Client: The target is a DUF327 domain-containing protein from Bacillaceae.

Target sequence: MKINQDIRIAADKQNIRHQEAPSSAGSFRNAVLKESGQMKVSQLNQMIAELEAAGSRLSRSRNFQDLAKVKGLVKKIVQEAVDYGMQLKESKSWDYQGNSRSHKLIEQIDDKLIVLTEDLVKKEKTAIDILGTVGEIKGMLVNLYI

Starting antibody Fv: VH: QVQLQESGPGLVAPSQSLSITCTVSGFPLTGFSMNWVRQPPGKGLEWLGMIRSSGKTYYNSALKSRLSISKDNSKSQVFLKMNSLHTDDTARYYCARYTILGMDYWGQGTTLTVSS VL: DIVLTQSPASLSASVGETVTITCRASGNSVVDLAWYQQKQGKSPQLLVYSGFLLADGVPSRFSGSGSGTQYSLKINSLQPEDFGSYYCQHDLKYPYTFGGGTKLEIK

Predicted complex (target, then binder):
């Protein structure tokens, strides 16, 4: 859990601490956890859409301002996906022993960010090439939380 | 638990070569990137370079001709080699684990003194 | 290479005060910024990434802000453990670079 001190930001991931009618405490708790998970996936999908828009802008502008926005969105999505993965596994921490596949995928995502950065300065690379690299990053990000 | 430990020669003469080893535990080098950073006495931090989990390397532009970073995944070791040492290379040398979010774990550092 | 200029280079403040440290990227270079804290005789520790996101375990009295070429680290209600050196660093593109540092001393 990397972000747990800002109650406003944490509301999305910790919104399930309210207590409602306890007609079936176990069943209610399971229903709340399922809905919280679906809200988190919907939030992650919205962030993926924001990344797609930022990537499209980057492919046209090819400037470092738009690159920084793309990288910031990718990092934010990674953090939120890690938080979601911990919630699903009911884990208090996400270490490499329990999540080695996820860490390798995160490293591969970062490798693609390096490719994206290099492609911006290569004259032979086109807007289609940059969009393709962003598309690969998007696919890898979705794989973190599905 | 994640741990990083640097070890090196401590004292070397000018024009010789430096070899520092970073031994890690608690995570596999096949899943993480590793940085080298140095700090001269009383001065700030200077990024030296990085080795990706894949083995690809990147270096400080001013030092690139003298630096080499490598690793042995099976021994959980990362190596920094620097040639043609100057007295200006006197510093504390750190290895640090890198994730897409930043350098989250650092070793204690090892001091190198370059002196005749 | 992107040069990061921190200001002030040193700062004296009392416990309970609020301080702000700035980091500016050279020219029109836009960066993706991290902040590190280094206490005397210790290794650096990650505080902030992507300009404003707190690393795990960092107290909420720390906050990062800014975008583009200029960023700030704000420390509200200084505590005794906050004194030390602070460095900004970018990882937008290789090579990565650090700012020159800001030494925060107790008044």
């Amino acid at each position: 859990m990397k972000i747990n001190q800002d109650i406003r930001i944490a509301a999305d991931k910790q919104n399930i601490r309210h207590q409602e009618a306890p007609s079936s405490a176990g069943s209610f708790r399971n229903a709340v956890l399922k809905e919280s998970g679906q809200m988190k996936v919907s939030q992650l999908n919205q962030m993926i859409a924001e990344l797609e828009a930022a990537g499209s802008r980057l492919s046209r502008s090819r400037n470092f301002q738009d690159l920084a926005k793309v990288k910031g969105l990718v990092k934010k999505i990674v953090q939120e996906a890690v938080d979601y993965g911990m919630q699903l596994k009911e884990s208090k921490s996400w270490d490499y022993q329990g999540n080695s596949r996820s860490h390798k995928l995160i490293e591969q995502i970062d490798d693609k960010l390096i490719v994206l950065t290099e492609d911006l300065v290569k004259k032979e690379k086109t807007a289609i090439d940059i969009l393709g690299t962003v598309g690969e990053i998007k696919g890898m990000l979705v794989n973190l939380y599905i | 638990q994640v741990q990083l430990q640097e070890s090196g020669p401590g004292l070397v003469a000018p024009s010789q070569s430096l070899s520092i080893t970073c031994t890690v535990s608690g995570f596999p080098l096949t899943g993480f990137s590793m940085n080298w950073v140095r700090q001269p006495p009383g001065k700030g931090l200077e990024w030296l370079g990085m080795i990706r989990s894949s083995g690809k390397t990147y270096y400080n532009s001013a030092l690139k001709s003298r630096l080499s970073i490598s690793k042995d995944n099976s021994k959980s070791q990362v190596f920094l080699k620097m040639n043609s040492l100057h007295t200006d290379d006197t510093a504390r040398y750190y290895c640090a684990r890198y994730t897409i979010l930043g350098m989250d774990y650092w070793g204690q550092g090892t001091t190198l003194t370059v002196s005749s | 290479d992107i040069v990061l200029t921190q200001s002030p280079a040193s700062l004296s403040a009392s416990v309970g005060e609020t301080v702000t440290i700035t980091c500016r990227a050279s020219g029109n270079s836009v960066v993706d910024l991290a902040w590190y804290q280094q206490k005397q005789g210790k290794s650096p520790q990650l505080l902030v990434y992507s300009g404003f996101l707190l690393a795990d375990g960092v107290p909420s009295r720390f906050s990062g802000s800014g975008s583009g070429t200029q960023y700030s680290l704000k420390i509200n209600s200084l505590q005794p453990e906050d004194f030390g050196s602070y460095y900004c660093q970018h990882d937008l593109k290789y090579p990565y670079t650090f700012g020159g540092g800001t030494k925060l001393e107790i008044k």

Consultant: Every structure and every effect on binding here is computed, a judgment drawn from a predicted interface rather than a measurement.

Client: Numbering each chain sequentially, with HC and LC marking the antibody's heavy and light chains and unmarked residues belonging to the target, what does methionine in place of LC Ala55 do?

Consultant: It is predicted to be neutral, so the starting design remains the current lead. Neither side chain at this CDR-L2 position makes steady contact with the target. Nearby, LC Asp56 takes over from LC Tyr49 in hydrogen bonding to Gln79.

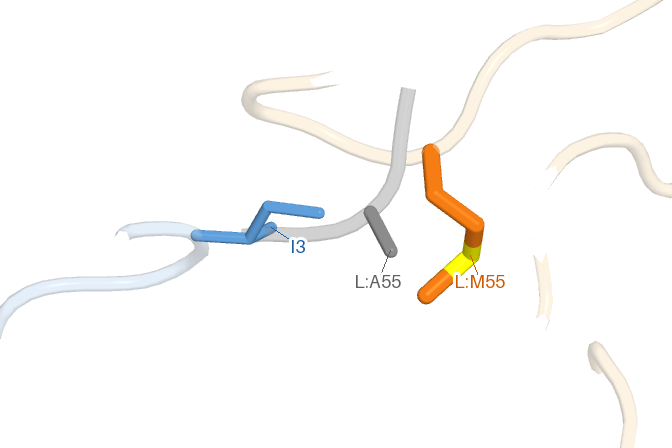
Methionine in place of LC Ala55, near target Ile3, with the old side chain gray, the new one orange and the target blue. Dashes in these pictures mark polar contacts in a single prediction; the description keeps to bonds found in a majority of the models.

Client: And valine in place of HC Ile100?

Consultant: That variant underperforms in silico. This CDR-H3 isoleucine rests against Lys75, Val78, Ile106, Asp110 and Leu113. Valine gains a backbone hydrogen bond to Lys75 but loses Ile106 and Leu113, and the pose shifts. Being one carbon shorter, it probably covers too little of this hydrophobic patch.

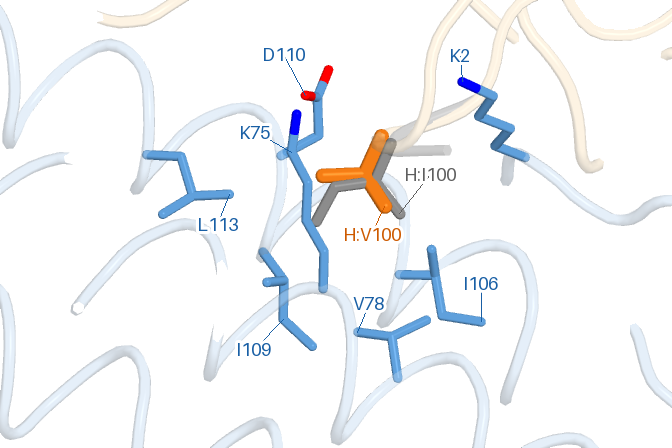
Valine in place of HC Ile100, with target Lys75, Val78, Ile106, Asp110 and Leu113.

Client: What about valine in place of LC Leu92?

Consultant: It is predicted to bind worse. From CDR-L3, leucine packs against Phe64, Leu67 and Ala68, while its backbone hydrogen bonds to Lys71. Valine gives all that up, only grazing Lys71 and Thr117 as the antibody repositions. The position seems to need a longer nonpolar side chain.

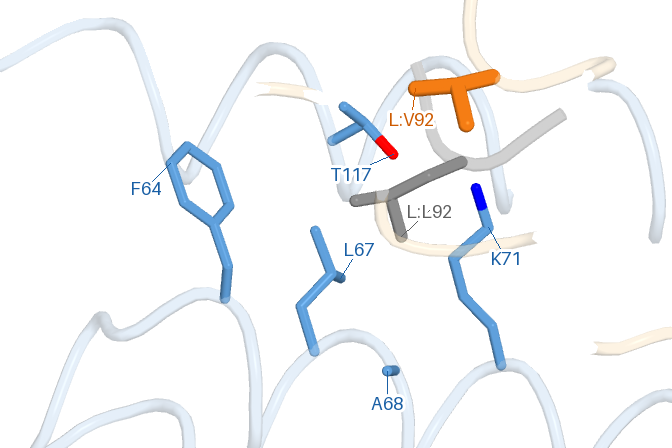
Valine in place of LC Leu92, with target Phe64, Leu67, Ala68, Lys71 and Thr117.

Client: How does leucine in place of HC Phe27 fare?

Consultant: About the same in silico, so it isn't kept. In CDR-H1, phenylalanine merely brushes Tyr96, and leucine brushes Asp95. HC Arg97 gains a salt bridge and HC Tyr105 a hydrogen bond, both to Asp95, without apparent benefit.

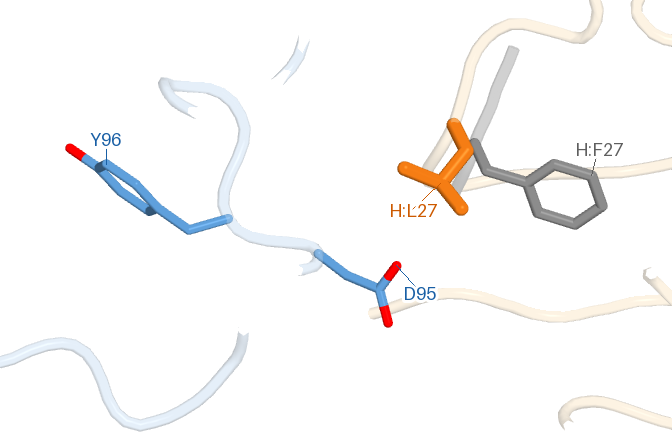
Leucine in place of HC Phe27, with target Asp95 and Tyr96.

Client: Suppose we put lysine in place of HC Arg52.

Consultant: That gives a large predicted loss. The CDR-H2 arginine forms salt bridges with Glu107, Asp110 and Asp111 and lies against Asp110 and Ile114. Lysine keeps the bridges but lacks the broad, flat guanidinium group, and the packing goes. The pose also moves, and LC Lys93 leaves Phe64. The cost may depend on how the whole interface resettles.

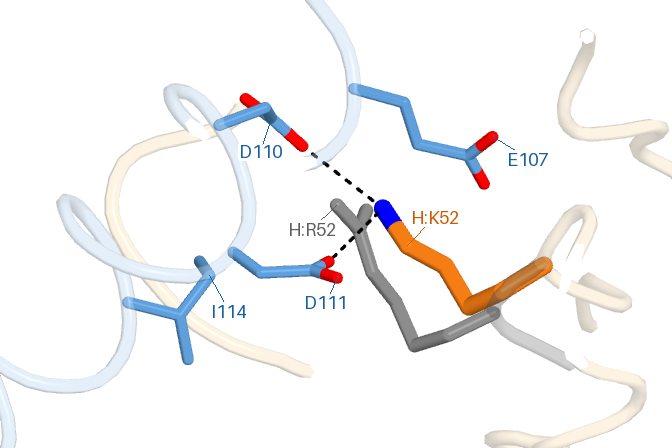
Lysine in place of HC Arg52, with target Glu107, Asp110, Asp111 and Ile114.

Client: What happens with tyrosine in place of LC Leu53?

Consultant: It outperforms the starting design in silico and becomes the current lead. Leucine has no lasting contact from this CDR-L2 position, whereas tyrosine meets Gly72 and Lys76. An aromatic ring can lie well against a glycine in a helix and along a lysine's carbon chain. LC Tyr49 also gains Lys76, the LC Leu54 backbone hydrogen bonds to Gln79, and HC Ile100 trades Lys75 for Ile109. The benefit could come from these adjustments as much as from the ring.

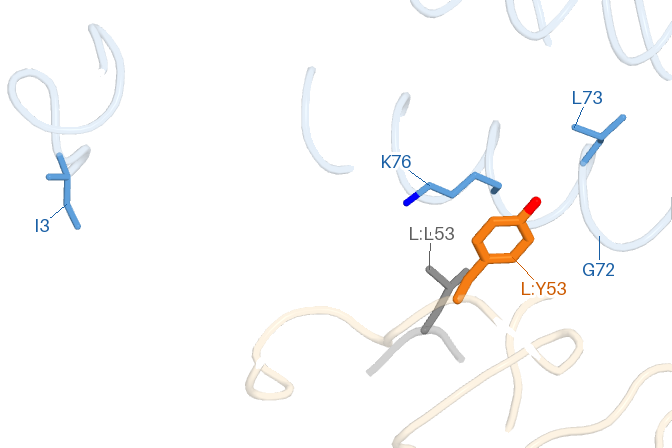
Tyrosine in place of LC Leu53, with target Gly72, Leu73 and Lys76.

Client: On that lead, what about threonine in place of LC Ser50?

Consultant: The replacement is predicted to be deleterious. Serine, also in CDR-L2, sits lightly beside Lys71, Gly72 and Lys75. Threonine packs against Lys75, but across the interface HC Arg52 and HC Ser53 lose hydrogen bonds to Glu107. The added methyl may nudge the heavy chain out of its best fit.

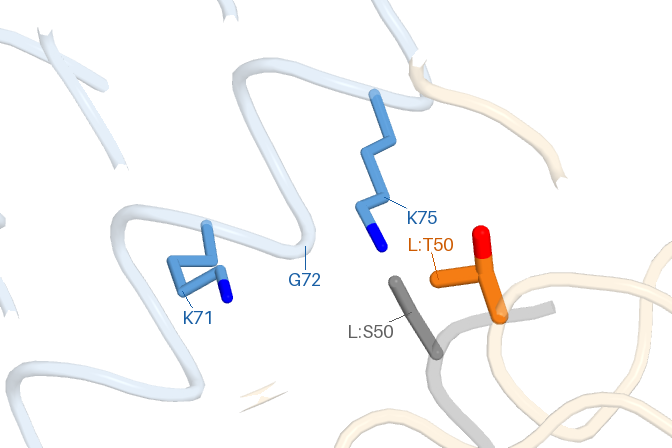
Threonine in place of LC Ser50, with target Lys71, Gly72 and Lys75.

Client: And alanine in place of LC Val30?

Consultant: No real change is predicted, and valine stays. Both residues touch Gln65 from CDR-L1. The pose shifts, parting LC Tyr49 from Lys76 and LC Leu54 from Gln79, apparently at little cost.

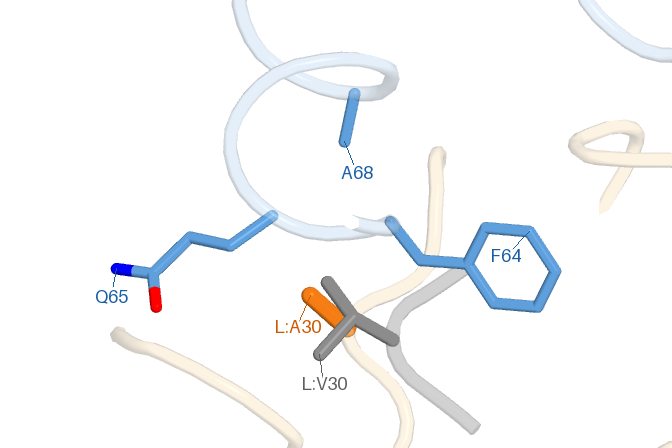
Alanine in place of LC Val30, with target Phe64, Gln65 and Ala68.

Client: What does proline in place of HC Ile100 do?

Consultant: It is predicted to bind far worse. In the current lead, isoleucine contacts Val78, Ile106, Ile109, Asp110 and Leu113. Proline keeps Ile106 and Asp110 and engages Lys75, including through a backbone hydrogen bond, but loses the other three as the pose changes. As with valine, lost hydrophobic contact is the likely cause, and proline's ring may also constrain the loop.

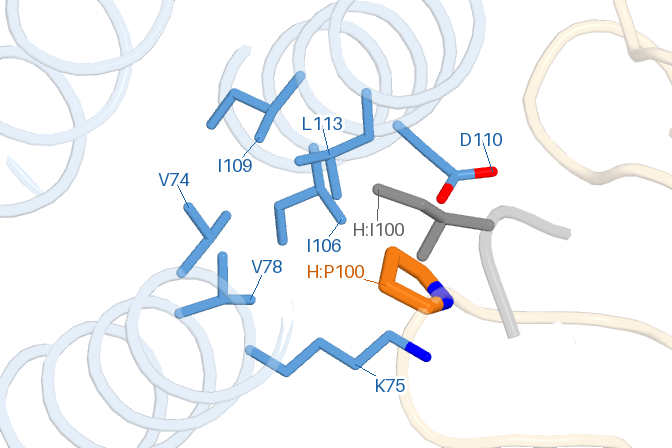
Proline in place of HC Ile100, with target Lys75, Val78, Ile106, Ile109, Asp110 and Leu113.

Client: How about glutamine in place of LC Val30?

Consultant: This variant is level with the current lead in silico and isn't adopted. Glutamine keeps the Gln65 contact and adds Ala68, while HC Arg52 loses its hydrogen bond to the Glu107 backbone. With alanine also tolerated, the position appears undemanding about size and polarity.

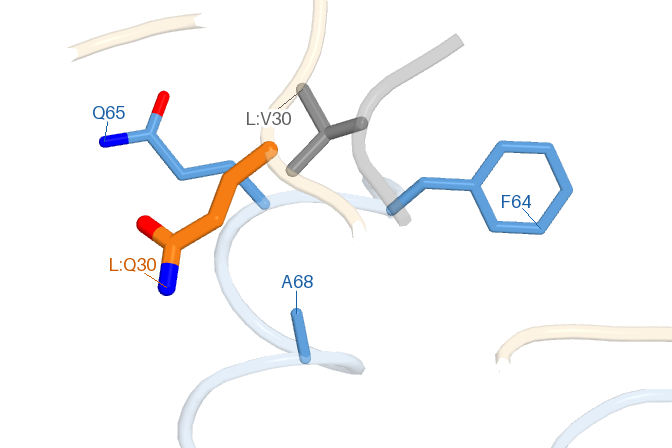
Glutamine in place of LC Val30, with target Phe64, Gln65 and Ala68.

Client: What about lysine in place of HC Arg52, now with LC Tyr53 present?

Consultant: Here it is predicted to be neutral, and arginine stays. Lysine again holds the three salt bridges and loses the packing, along with the hydrogen bond to the Glu107 backbone. In the shifted pose, HC Arg97 pairs with Asp95, LC Asp32 packs against Lys71 and LC Leu92 reaches Thr117, though two light-chain backbone hydrogen bonds go. The new contacts may compensate, but they don't clearly explain so different an outcome.

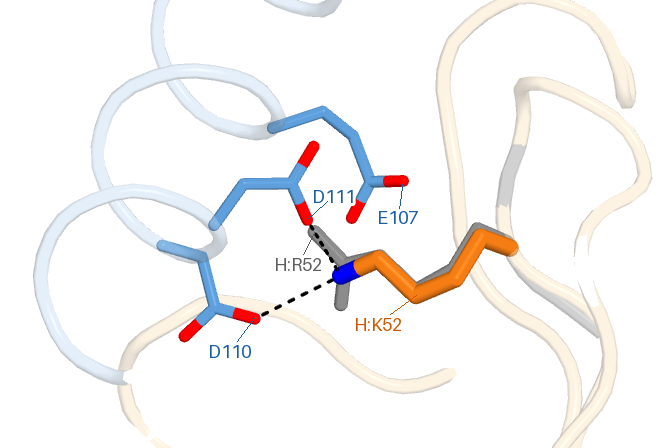
Lysine in place of HC Arg52, with the old binder laid onto the new pose beside target Glu107, Asp110 and Asp111.

Client: And isoleucine in place of LC Tyr53?

Consultant: It is predicted to bind about as well, so tyrosine remains. Isoleucine loses Gly72 and Lys76 and finds no steady partner. The antibody resettles, with LC Lys93 back on Phe64 and HC Ile100 trading Ile109 for Lys75. The ring's contacts thus look dispensable, and the contacts alone don't explain why isoleucine keeps up with tyrosine when leucine doesn't.

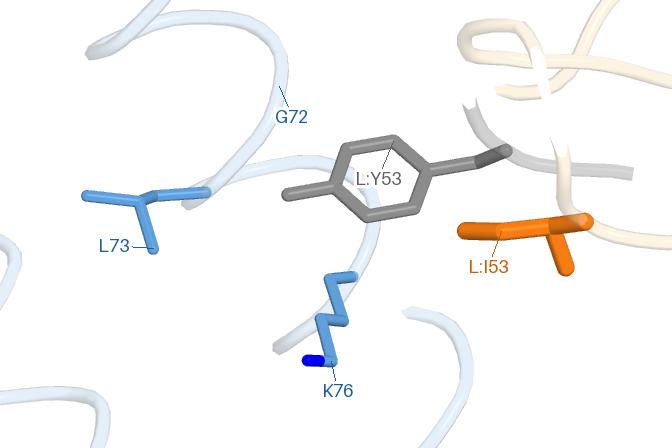
Isoleucine in place of LC Tyr53, with target Gly72, Leu73 and Lys76.

Client: What comes of lysine in place of HC Ser53?

Consultant: It underperforms badly in silico. This CDR-H2 serine hydrogen bonds to Glu107 through both backbone and hydroxyl. Lysine still touches Glu107 and gains a salt bridge to Asp111, but both hydrogen bonds vanish. HC Ser33 also loses a hydrogen bond to Glu107, and HC Arg52 loses its salt bridge and hydrogen bond there. A long side chain seems to disrupt this close network, even with a charge that complements the surface.

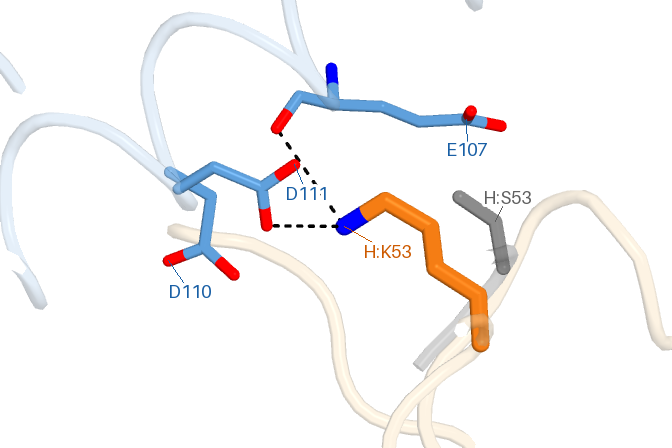
Lysine in place of HC Ser53, with target Glu107, Asp110 and Asp111.

Client: How does phenylalanine in place of LC Leu92 compare?

Consultant: The predicted effect is neutral, and leucine is retained. Phenylalanine preserves the packing against Phe64 and Leu67 and the backbone hydrogen bond to Lys71. It adds Thr117, while HC Arg52 loses its packing. Together with the valine result, this suggests that reaching Phe64 and Leu67 matters and further bulk adds little.

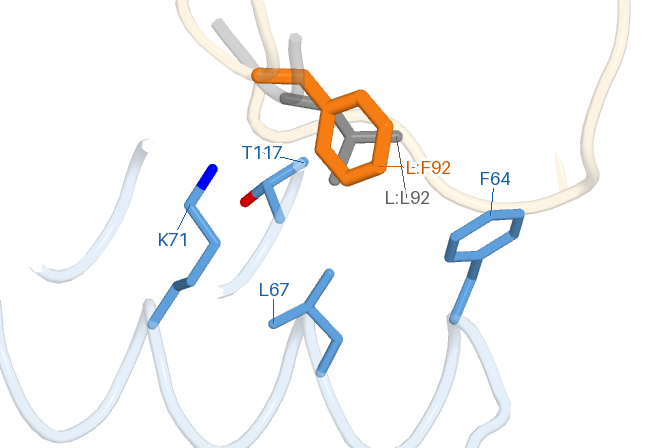
Phenylalanine in place of LC Leu92, with target Phe64, Leu67, Lys71 and Thr117.

Client: And aspartate in place of HC Gly31?

Consultant: That is a predicted gain, and the variant becomes the current lead. The CDR-H1 glycine only skims His103, Lys104 and Glu107. Aspartate hydrogen bonds to Ser100 and packs against it and Lys104. It probably helps by adding a short polar side chain where there was none, and its negative charge may suit the nearby lysine, although no salt bridge appears.

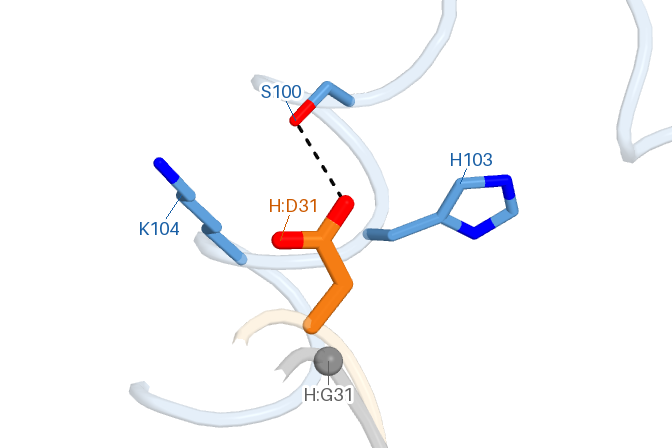
Aspartate in place of HC Gly31, with target Ser100, His103 and Lys104.

Client: Which design comes out best overall?

Consultant: The one carrying LC Tyr53 and HC Asp31. It is predicted to bind far better than the starting design, and its interface is modelled with confidence.

Final sequence: VH: QVQLQESGPGLVAPSQSLSITCTVSGFPLTDFSMNWVRQPPGKGLEWLGMIRSSGKTYYNSALKSRLSISKDNSKSQVFLKMNSLHTDDTARYYCARYTILGMDYWGQGTTLTVSS VL: DIVLTQSPASLSASVGETVTITCRASGNSVVDLAWYQQKQGKSPQLLVYSGFYLADGVPSRFSGSGSGTQYSLKINSLQPEDFGSYYCQHDLKYPYTFGGGTKLEIK

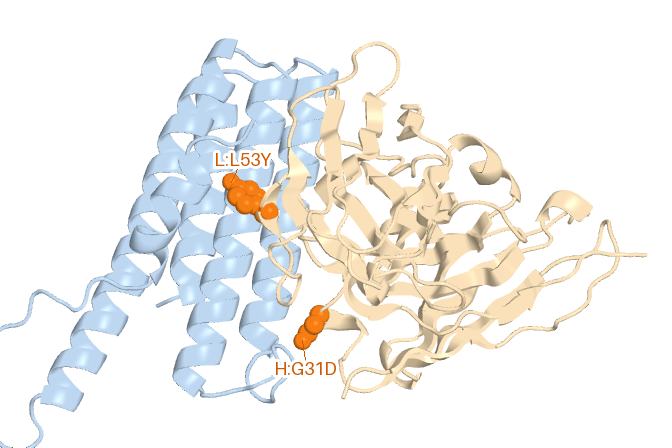
The whole final complex, with the target pale blue, the binder pale orange and the side chains that differ from the start as orange spheres.

Client: So what does this target want from a binder?

Consultant: The predictions favor hydrophobic side chains long enough to reach two patches on its helices. Isoleucine at HC 100 covers Val78, Ile106, Ile109 and Leu113, and leucine or phenylalanine at LC 92 meets Phe64 and Leu67.

They also favor an intact polar network around Glu107, with serines at HC 33 and HC 53 and a positive residue at HC 52 that also pairs with Asp110 and Asp111. Arginine is the safer choice there, since lysine holds up in only one background. On the light chain, LC Asp32 and LC Asp91 pair with Lys75, though neither is varied.

The predicted gains come at the edges, from aspartate at HC 31 and tyrosine at LC 53, where isoleucine does about as well. HC 27, LC 30 and LC 55 tolerate the replacements tried. The predictions argue against valine or proline at HC 100, valine at LC 92, threonine at LC 50 and lysine at HC 53, where a new salt bridge comes at the expense of the Glu107 network.